# Mutational analysis of a minibinder against the phosphohistidine phosphatase SixA

The starting design is a 70-residue minibinder of three helices that sits with its second helix across the target, the phosphohistidine phosphatase SixA from Kangiella. All structures and binding outcomes described here are computed predictions, not measurements.

Target sequence: MKVWIMRHGDAPYIDGERQLSESGKQDVAQMSQRLADILKQQELELELMLASPYLRAQQTADIVEQELMNAKVRPFLREQEPLLRSESDPAMTASYVEALPQSTILLVSHMPLVANLLASWLPHQGRYFPTSAIAEIDFEGDKPNLSSFYEPQ

Starting design: MKLTKKEKEEILEIVKEKVEKEHKEFQEKYGVDPAQALDYFLEYVGDILEDYKDEEFYKKVKNKIKELIK

Predicted structure:
Amino acid sequence: MKVWIMRHGDAPYIDGERQLSESGKQDVAQMSQRLADILKQQELELELMLASPYLRAQQTADIVEQELMNAKVRPFLREQEPLLRSESDPAMTASYVEALPQSTILLVSHMPLVANLLASWLPHQGRYFPTSAIAEIDFEGDKPNLSSFYEPQ
Amino acid sequence: MKLTKKEKEEILEIVKEKVEKEHKEFQEKYGVDPAQALDYFLEYVGDILEDYKDEEFYKKVKNKIKELIK
């Protein structure tokens, strides 16, 4: 099992609601292209993307889906998941994800949950996520391992 | 939806209590600077206020948080 945890892109108030800025869209696109490269390099396919129901997370997921399609990544399942909201219980979210049948899963979520979820799997390795950042977690072997942490340039 | 004046005062107090309770814990846990701490609390406030679309009140809450975490 391999899990990528992604924080949504930069999302100020625009027209009275939080939604991705132009720089946020560009950062998410860059990180999506990097994820496509990671999938190809590791000879993996993405099976599932779960994204928080909030607009800023859904807009992030839209760009991820479009960029992976443009990079010829195979189609994958996409669902909204309320357990990816920022204040969700990280233990509950972790248990839910571990019970999923898919082997390759992208989670699109918010601070603090992305940090607390990482810490739930890897005690003492929880950390702040900049917007659009992606943590890669490998569940091969005896315990989870943080194999990489990617940030937009 | 529209927040009443009383509801805005209640939200400000709830946010104040959350910041006072959690800022030190978050800083110790993740080693964050004030900008990162502000960003953390704004995710929470953004969730509370999402249905109200009250940008002016959001800015007021943001400024209050900035004051508390200096």
């Amino acid at each position: 099992m391999k899990v990528w945890i992604m924080r949504h892109g930069d999302a100020p108030y625009i027209d009275g609601e939080r939604q991705l800025s132009e720089s946020g869209k560009q950062d998410v696109a860059q990180m999506s292209q990097r994820l496509a490269d990671i999938l190809k390099q590791q000879e993996l396919e993405l099976e599932l993307m779960l994204a928080s129901p909030y607009l800023r997370a859904q807009q992030t997921a839209d760009i991820v889906e479009q960029e992976l399609m443009n990079a010829k990544v195979r189609p994958f399942l996409r669902e909204q998941e309320p357990l990816l909201r920022s204040e969700s219980d990280p233990a509950m979210t972790a248990s839910y994800v571990e019970a999923l049948p898919q082997s390759t899963i992208l989670l699109v979520s918010h601070m603090p949950l992305v940090a607390n979820l990482l810490a739930s799997w890897l005690p003492h390795q929880g950390r702040y996520f900049p917007t659009s950042a992606i943590a890669e977690i490998d569940f091969e072997g005896d315990k989870p391992n943080l194999s990489s942490f990617y940030e937009p340039q | 939806m529209k927040l009443t004046k009383k509801e805005k005062e209640e939200i400000l107090e709830i946010v104040k209590e959350k910041v006072e309770k959690e800022h030190k814990e978050f800083q110790e846990k993740y080693g964050v600077d004030p900008a990162q701490a502000l960003d953390y609390f704004l995710e929470y406030v953004g969730d509370i206020l999402e249905d109200y679309k009250d940008e002016e009140f959001y800015k007021k809450v943001k400024n209050k948080i900035k004051e508390l975490i200096k």

From helix 2, the binder's Asp39, Glu43 and Asp47 face a basic surface formed by target Arg7, Arg18 and Arg56. To one side, binder Phe26 and Tyr30 of helix 1, together with Val32, Gln36 and Tyr40, cover a patch that includes target Met111, Pro112, Ala115, Asn116 and Tyr128. To the other, the loop after helix 2 meets target Gly16, Glu17 and Tyr54, and helix 3 rests against target Tyr13. Each step mutates the best design so far, called the reference, and is judged against it.

Step 1. The binder with Asp39→Thr is predicted to be a weaker hit than the reference. On helix 2, Asp39 forms a salt bridge with target Arg7 and a hydrogen bond with target Tyr128. The variant cannot be placed reliably on the target, so its contacts are unknown, but the loss of the charge that pairs with the arginine is a likely cause.

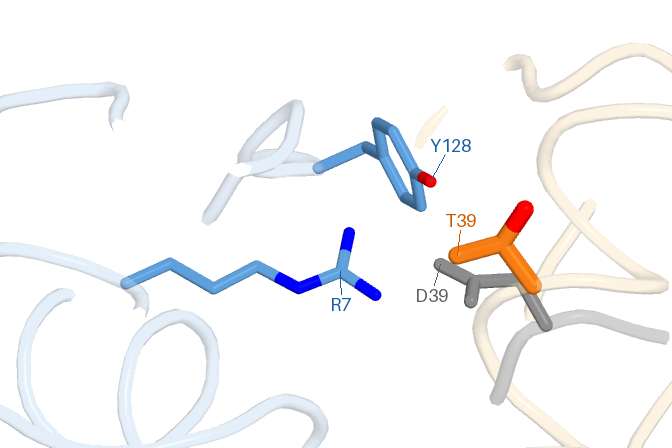
Asp39→Thr beside target Arg7 and Tyr128, with the old side chain in gray, the new one in orange and target residues in blue. Only one of the repeated predictions is pictured each time, with dashes for its possible hydrogen bonds; a bond that most other predictions lack is treated as absent in the text.

Step 2. The mutation Gly46→Ala is computed to be neutral for binding. Gly46, on helix 2, only grazes target Arg18, whereas alanine rests against it. There appears to be room for a methyl group but little to gain from it, and the reference keeps glycine.

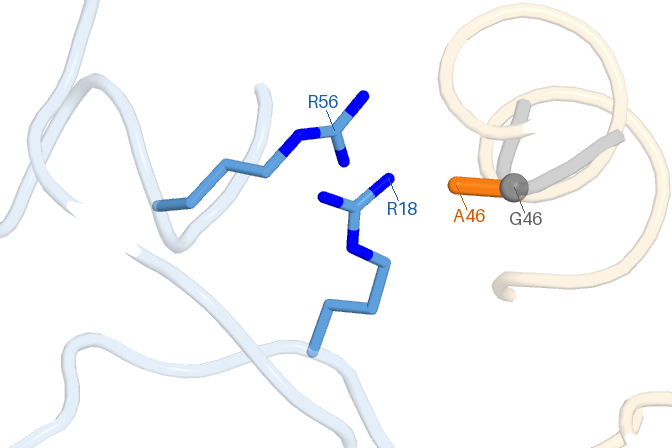
Gly46→Ala with target Arg18 and Arg56.

Step 3. With Tyr44→Phe in place, predicted binding is about the same as for the reference. Either ring at this helix 2 position makes only glancing contact with target Glu87, which suggests that the hydroxyl contributes little. Tyrosine stays.

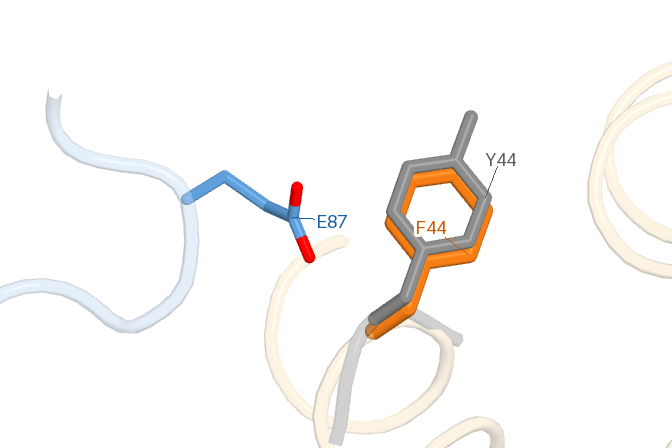
Tyr44→Phe next to target Glu87.

Step 4. If Lys29→Arg is tested, it is expected to come out level with the reference. Both long, basic side chains merely brush target Asn116 from helix 1. The extra hydrogen-bond donors of arginine seem to find no use, and the mutation is not adopted.

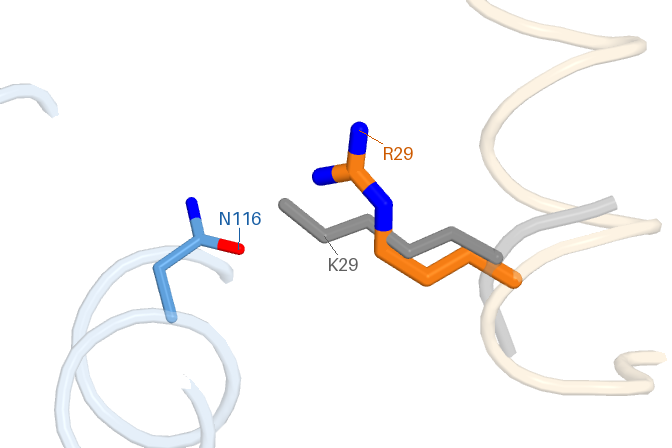
Lys29→Arg next to target Asn116.

Step 5. The binder with Lys53→Arg is predicted to be a hit comparable to the reference. In the loop after helix 2, Lys53 lies against target Gly16 and forms a salt bridge with target Glu17. Arginine gives up the former contact but keeps the ion pair, so either positive group appears to serve. Lysine is retained.

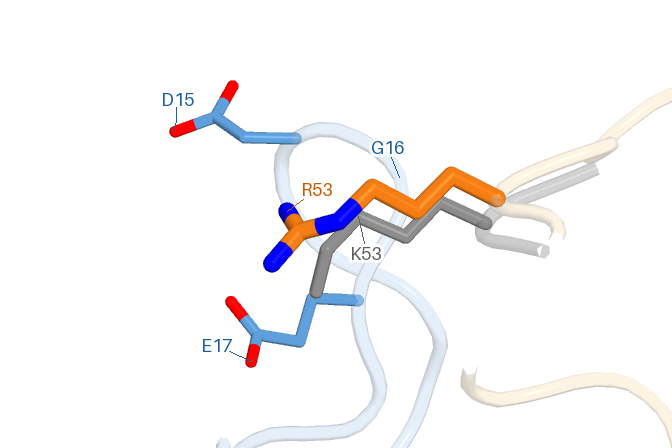
Lys53→Arg with target Asp15, Gly16 and Glu17.

Step 6. For Asp51→Gly, the computed verdict is that it stabilizes binding. Asp51, in the same loop, has no persistent contact with the target, while Gly51 forms a hydrogen bond between its own backbone and that of target Gly16. The backbones of binder Leu49 and Tyr52 also gain hydrogen bonds to target Tyr13, and Leu49 settles against that residue, although binder Lys53 loses its salt bridge with target Glu17. Glycine permits backbone angles that other residues disfavor, which probably lets the loop fit the target more closely. This variant becomes the reference.

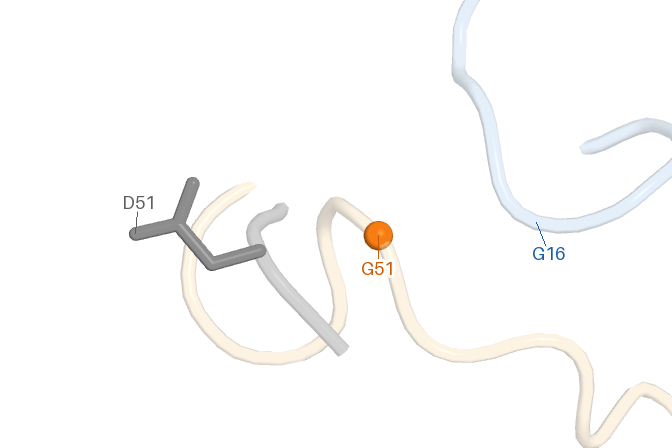
Asp51→Gly beside target Gly16.

Step 7. With Asp47→Gly in place, modelled binding is weaker than for the reference. From helix 2, Asp47 lies against target Tyr54, pairs with target Arg56 and hydrogen-bonds to target Ser86; glycine only skims the tyrosine and serine. Binder Glu50 takes up a salt bridge with the arginine, but apparently does not make good the loss, and binder Leu42 and Leu49 lose contacts with target Arg18 and Tyr13, respectively. The aspartate stays.

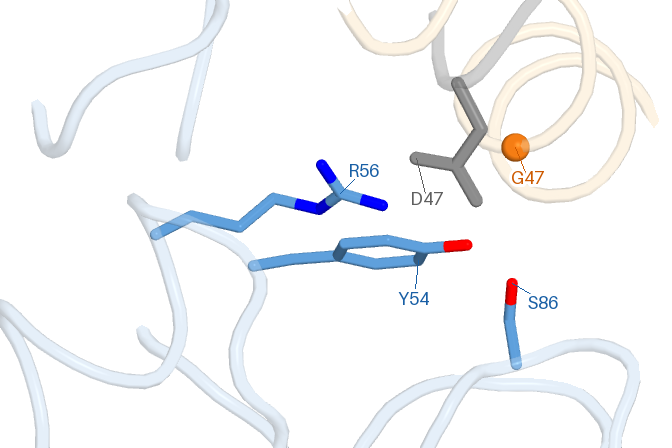
Asp47→Gly with target Tyr54, Arg56 and Ser86.

Step 8. A design carrying Gly46→Tyr is expected to fall behind the reference. Where glycine scarcely reaches target Arg18, the ring presses against both that residue and target Tyr13, and the backbone of binder Glu50 gains a hydrogen bond to the latter. However, binder Leu42 loses its backbone hydrogen bond to target Arg18, and binder Asp47 and Glu55 no longer rest on target Tyr54 and Tyr13. Since alanine is tolerated here, the larger ring probably displaces its neighbors. It is not kept.

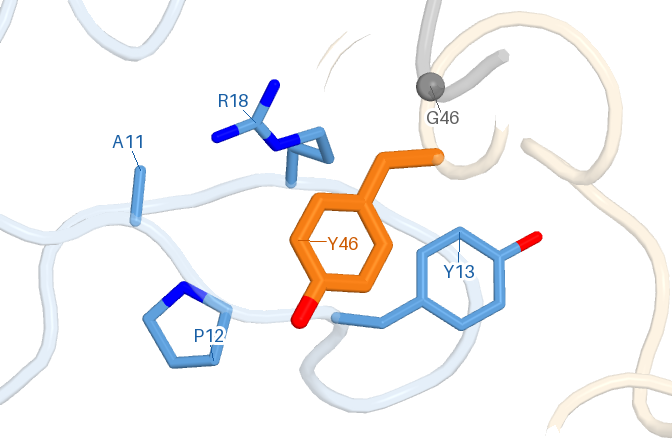
Gly46→Tyr among target Ala11, Pro12, Tyr13 and Arg18.

Step 9. The binder with Asp39→Leu is predicted to be a far weaker hit than the reference. Leucine resembles aspartate in shape but can supply neither the salt bridge to target Arg7 nor the hydrogen bond to target Tyr128. As with threonine, no dependable binding arrangement emerges. Both results point to a need for the carboxylate, which is retained.

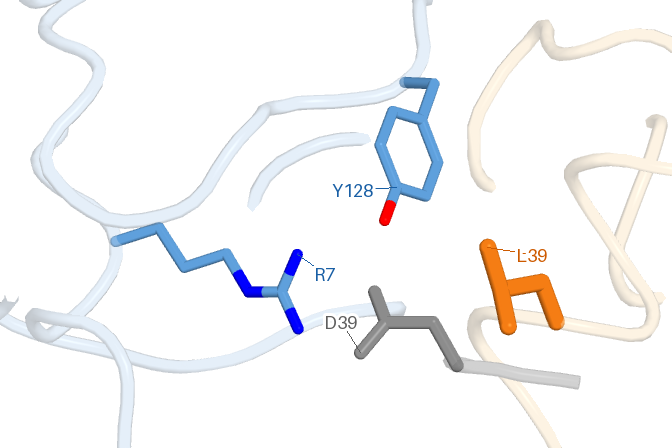
Asp39→Leu, with the variant laid onto the earlier design's pose, beside target Arg7 and Tyr128.

Step 10. The mutation Leu49→Ala is computed to destabilize binding. At the end of helix 2, Leu49 lies against target Tyr13 and hydrogen-bonds to it through the backbone, whereas alanine hardly reaches it. The backbone hydrogen bonds of binder Gly51 and Tyr52 also disappear, and the salt bridge from binder Lys53 to target Glu17 returns. This reverses the contact changes of step 6, suggesting that leucine helps seat the loop. The reference is unchanged.

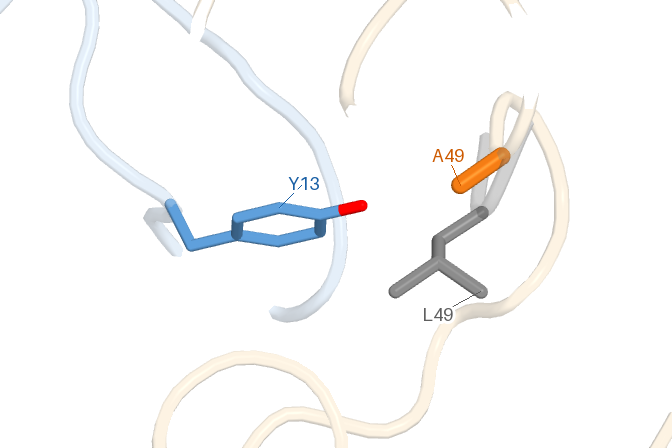
Leu49→Ala beside target Tyr13.

Step 11. With Asp47→Tyr in place, predicted binding is weaker than for the reference. The mutation removes the acid that engages target Tyr54, Arg56 and Ser86, and the variant's placement is too uncertain to assign new contacts. As glycine also does worse here, the missing carboxylate is a simpler explanation than bulk alone. The mutation is set aside.

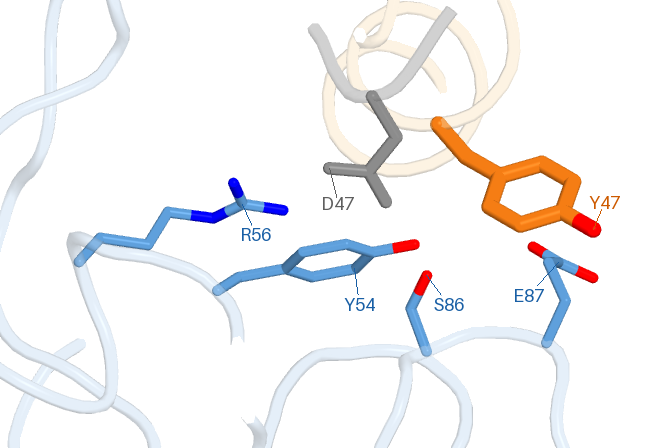
Asp47→Tyr with target Tyr54, Arg56, Ser86 and Glu87.

Step 12. If Phe26→Tyr is tested, it is expected to come out ahead of the reference. On helix 1, Phe26 at this stage contacts target Met111 and Tyr128. Tyrosine instead lies against target Pro112 and hydrogen-bonds to target Asn116. Elsewhere, binder Glu43 gains contact with target Met111, and binder Leu49 ceases to pack against target Tyr13. The benefit plausibly comes from a ring that still covers nonpolar surface while offering a hydroxyl to a nearby amide. Tyr26 joins Gly51 in the reference.

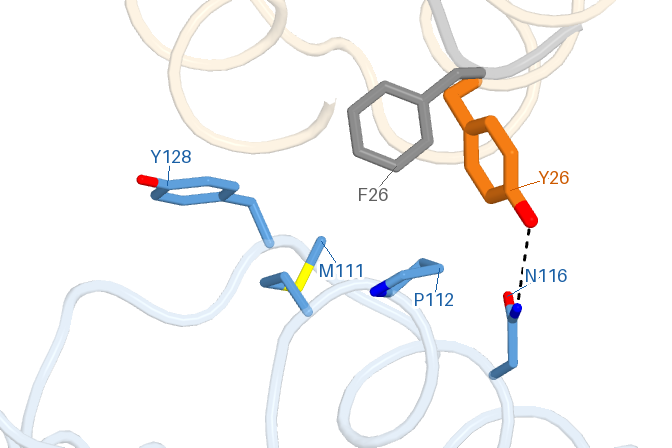
Phe26→Tyr among target Met111, Pro112, Asn116 and Tyr128.

Step 13. The binder with Tyr40→Met is predicted to be a far stronger hit than the reference. From helix 2, Tyr40 contacts target Pro112, while methionine reaches target Met111 as well. Binder Tyr30 additionally meets target Ala119, and binder Glu43 gains a hydrogen bond to target His110 and a backbone hydrogen bond to target Arg56. A flexible nonpolar chain probably fits this patch better than a rigid ring, letting both helices sit more snugly. Met40 is carried forward.

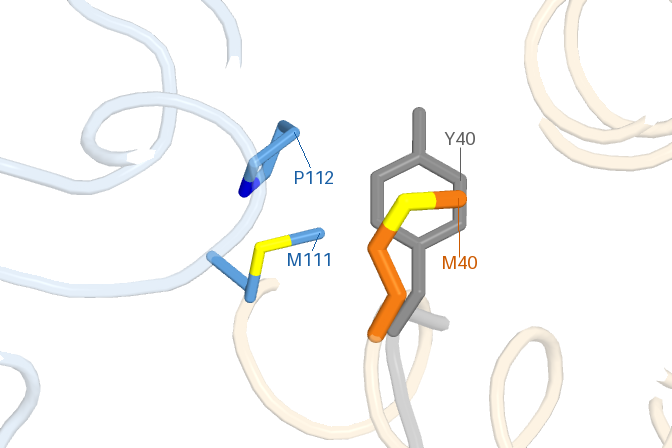
Tyr40→Met with target Met111 and Pro112.

Step 14. For Asp47→Gly, now made in the updated reference, the computed verdict is again destabilizing. Glycine makes a backbone hydrogen bond to target Tyr54 but forfeits the aspartate's bonds to target Arg56 and Ser86. Binder Asp39 and Met40 gain packing against target Tyr128, while binder Lys18 loses a salt bridge with target Glu87 and binder Tyr26 leaves target Pro112. The improvements elsewhere do not seem to make Asp47 dispensable, and it stays.

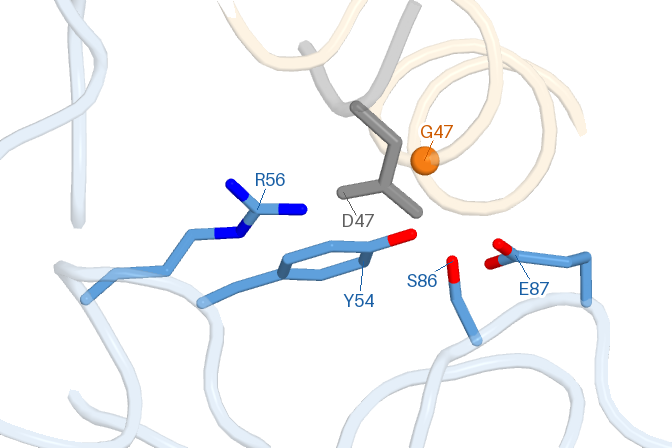
Asp47→Gly with target Tyr54, Arg56, Ser86 and Glu87.

Step 15. With Glu43→Asp in place, modelled binding is far weaker than for the reference. From the middle of helix 2, Glu43 forms salt bridges with target Arg7, Arg18 and Arg56 and hydrogen bonds with target His8 and His110. Aspartate keeps the salt bridges but trades the hydrogen bond to target His110 for one to the backbone of target Met111, and binder Tyr26 loses packing against target Asn116. These modest changes do not readily explain so large a penalty; the shorter chain may reach its partners only with poorer geometry. Glutamate is retained.

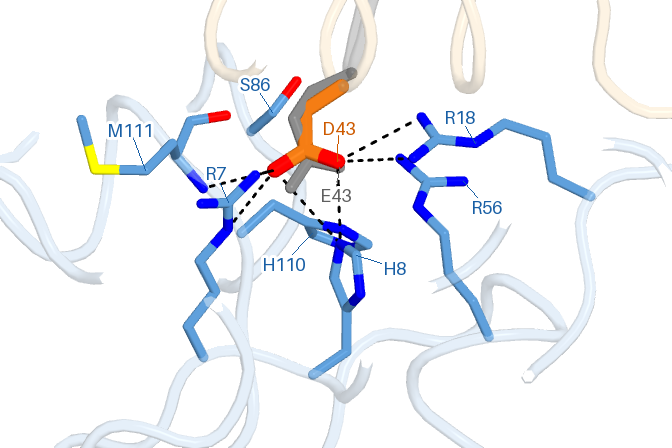
Glu43→Asp among target Arg7, His8, Arg18, Arg56, Ser86, His110 and Met111.

Step 16. A design carrying Asn63→Glu is expected to finish level with the reference. Neither residue makes a lasting contact with the target from this helix 3 position, so the added charge presumably has nothing to engage. The mutation is not taken up.

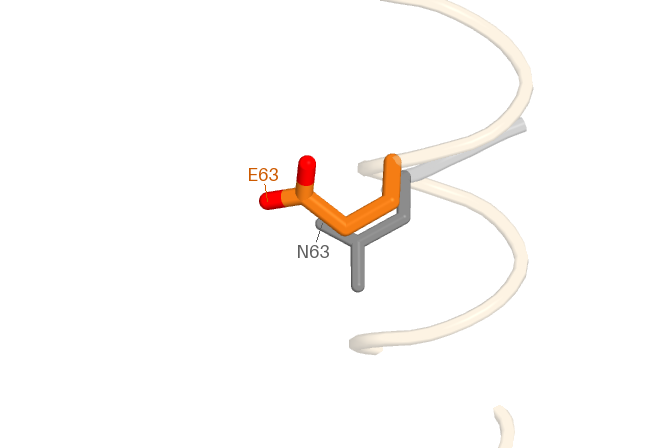
Asn63→Glu, with no target residue close enough to be drawn.

Step 17. The binder with Glu43→Gly is predicted to be a far weaker hit than the reference. The glutamate's whole network with the target's arginines and histidines gives way to a backbone hydrogen bond with target Arg18. Binder Met40 also loses target Pro112 and meets target Tyr128, and binder Leu49 regains its hold on target Tyr13. Leaving the basic pocket without an anion is the likely cost, and the reference stands.

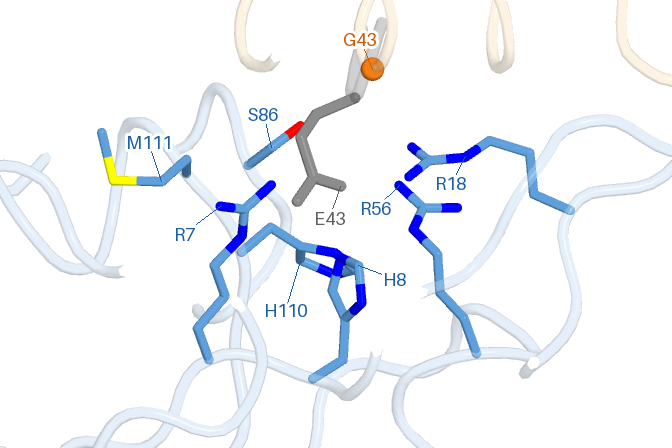
Glu43→Gly among target Arg7, His8, Arg18, Arg56, Ser86, His110 and Met111.

Step 18. The mutation Tyr44→Phe, repeated in the present reference, is computed to be neutral for binding. Tyr44 now rests against target Glu87, and phenylalanine does the same. As in step 3, the hydroxyl appears unimportant, and tyrosine remains.

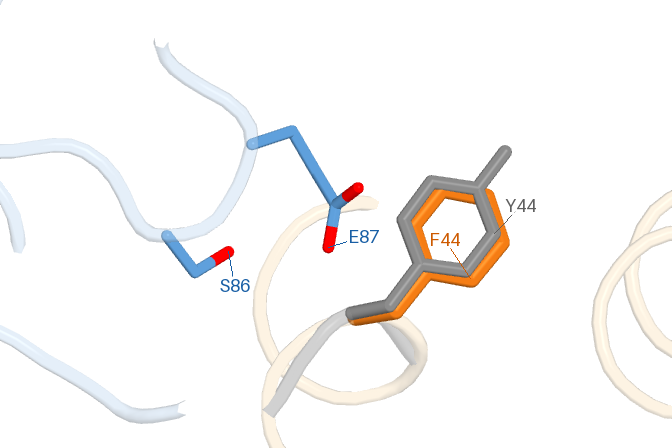
Tyr44→Phe with target Ser86 and Glu87.

Step 19. With Lys29→Arg in place once more, predicted binding is about the same as for the reference. Lys29 now hydrogen-bonds to target Asn116, whereas arginine makes only marginal contact. That bond seems to be worth little, perhaps because binder Tyr26 and Tyr30 already engage the same residue. Lysine is kept.

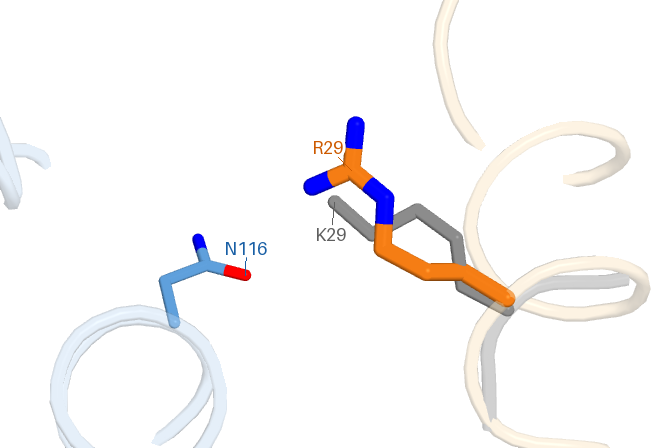
Lys29→Arg beside target Asn116.

The best design overall is the reference established in step 13, which carries Phe26→Tyr/Tyr40→Met/Asp51→Gly. It is predicted to bind far better than the starting design, and its interface is modelled with confidence.

Final design: MKLTKKEKEEILEIVKEKVEKEHKEYQEKYGVDPAQALDMFLEYVGDILEGYKDEEFYKKVKNKIKELIK

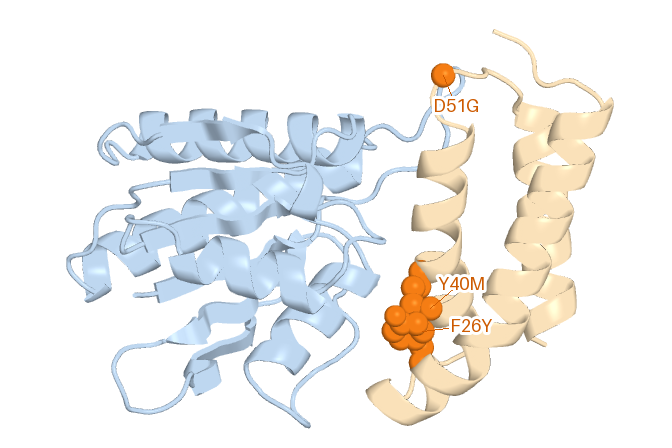
The whole final complex, with the target in pale blue, the binder in pale orange and the side chains that differ from the start as orange spheres.

Against this target, the predictions favor a row of acids along one face of helix 2. Binder position 43 calls for glutamate to reach the pocket of target Arg7, His8, Arg18, Arg56 and His110, where even aspartate is a poor substitute. On either side, binder Asp39 pairs with target Arg7 and binder Asp47 with target Arg56, and every uncharged replacement tried at these positions weakens predicted binding.

Around this charged center, the modelled gains appear to come from fit. Binder position 40 favors flexible, nonpolar methionine over tyrosine against target Met111 and Pro112, and position 26 favors a tyrosine that can hydrogen-bond to target Asn116. Near target Tyr13 and Gly16, the binder does best with glycine at 51 and leucine at 49. Conservative exchanges at binder positions 29, 44 and 53 make little difference, as does glutamate at 63. The changes to avoid, according to the predictions, are shortening Glu43, removing any of the central acids, trimming Leu49 to alanine and placing a bulky ring at position 46, where glycine or alanine suffices.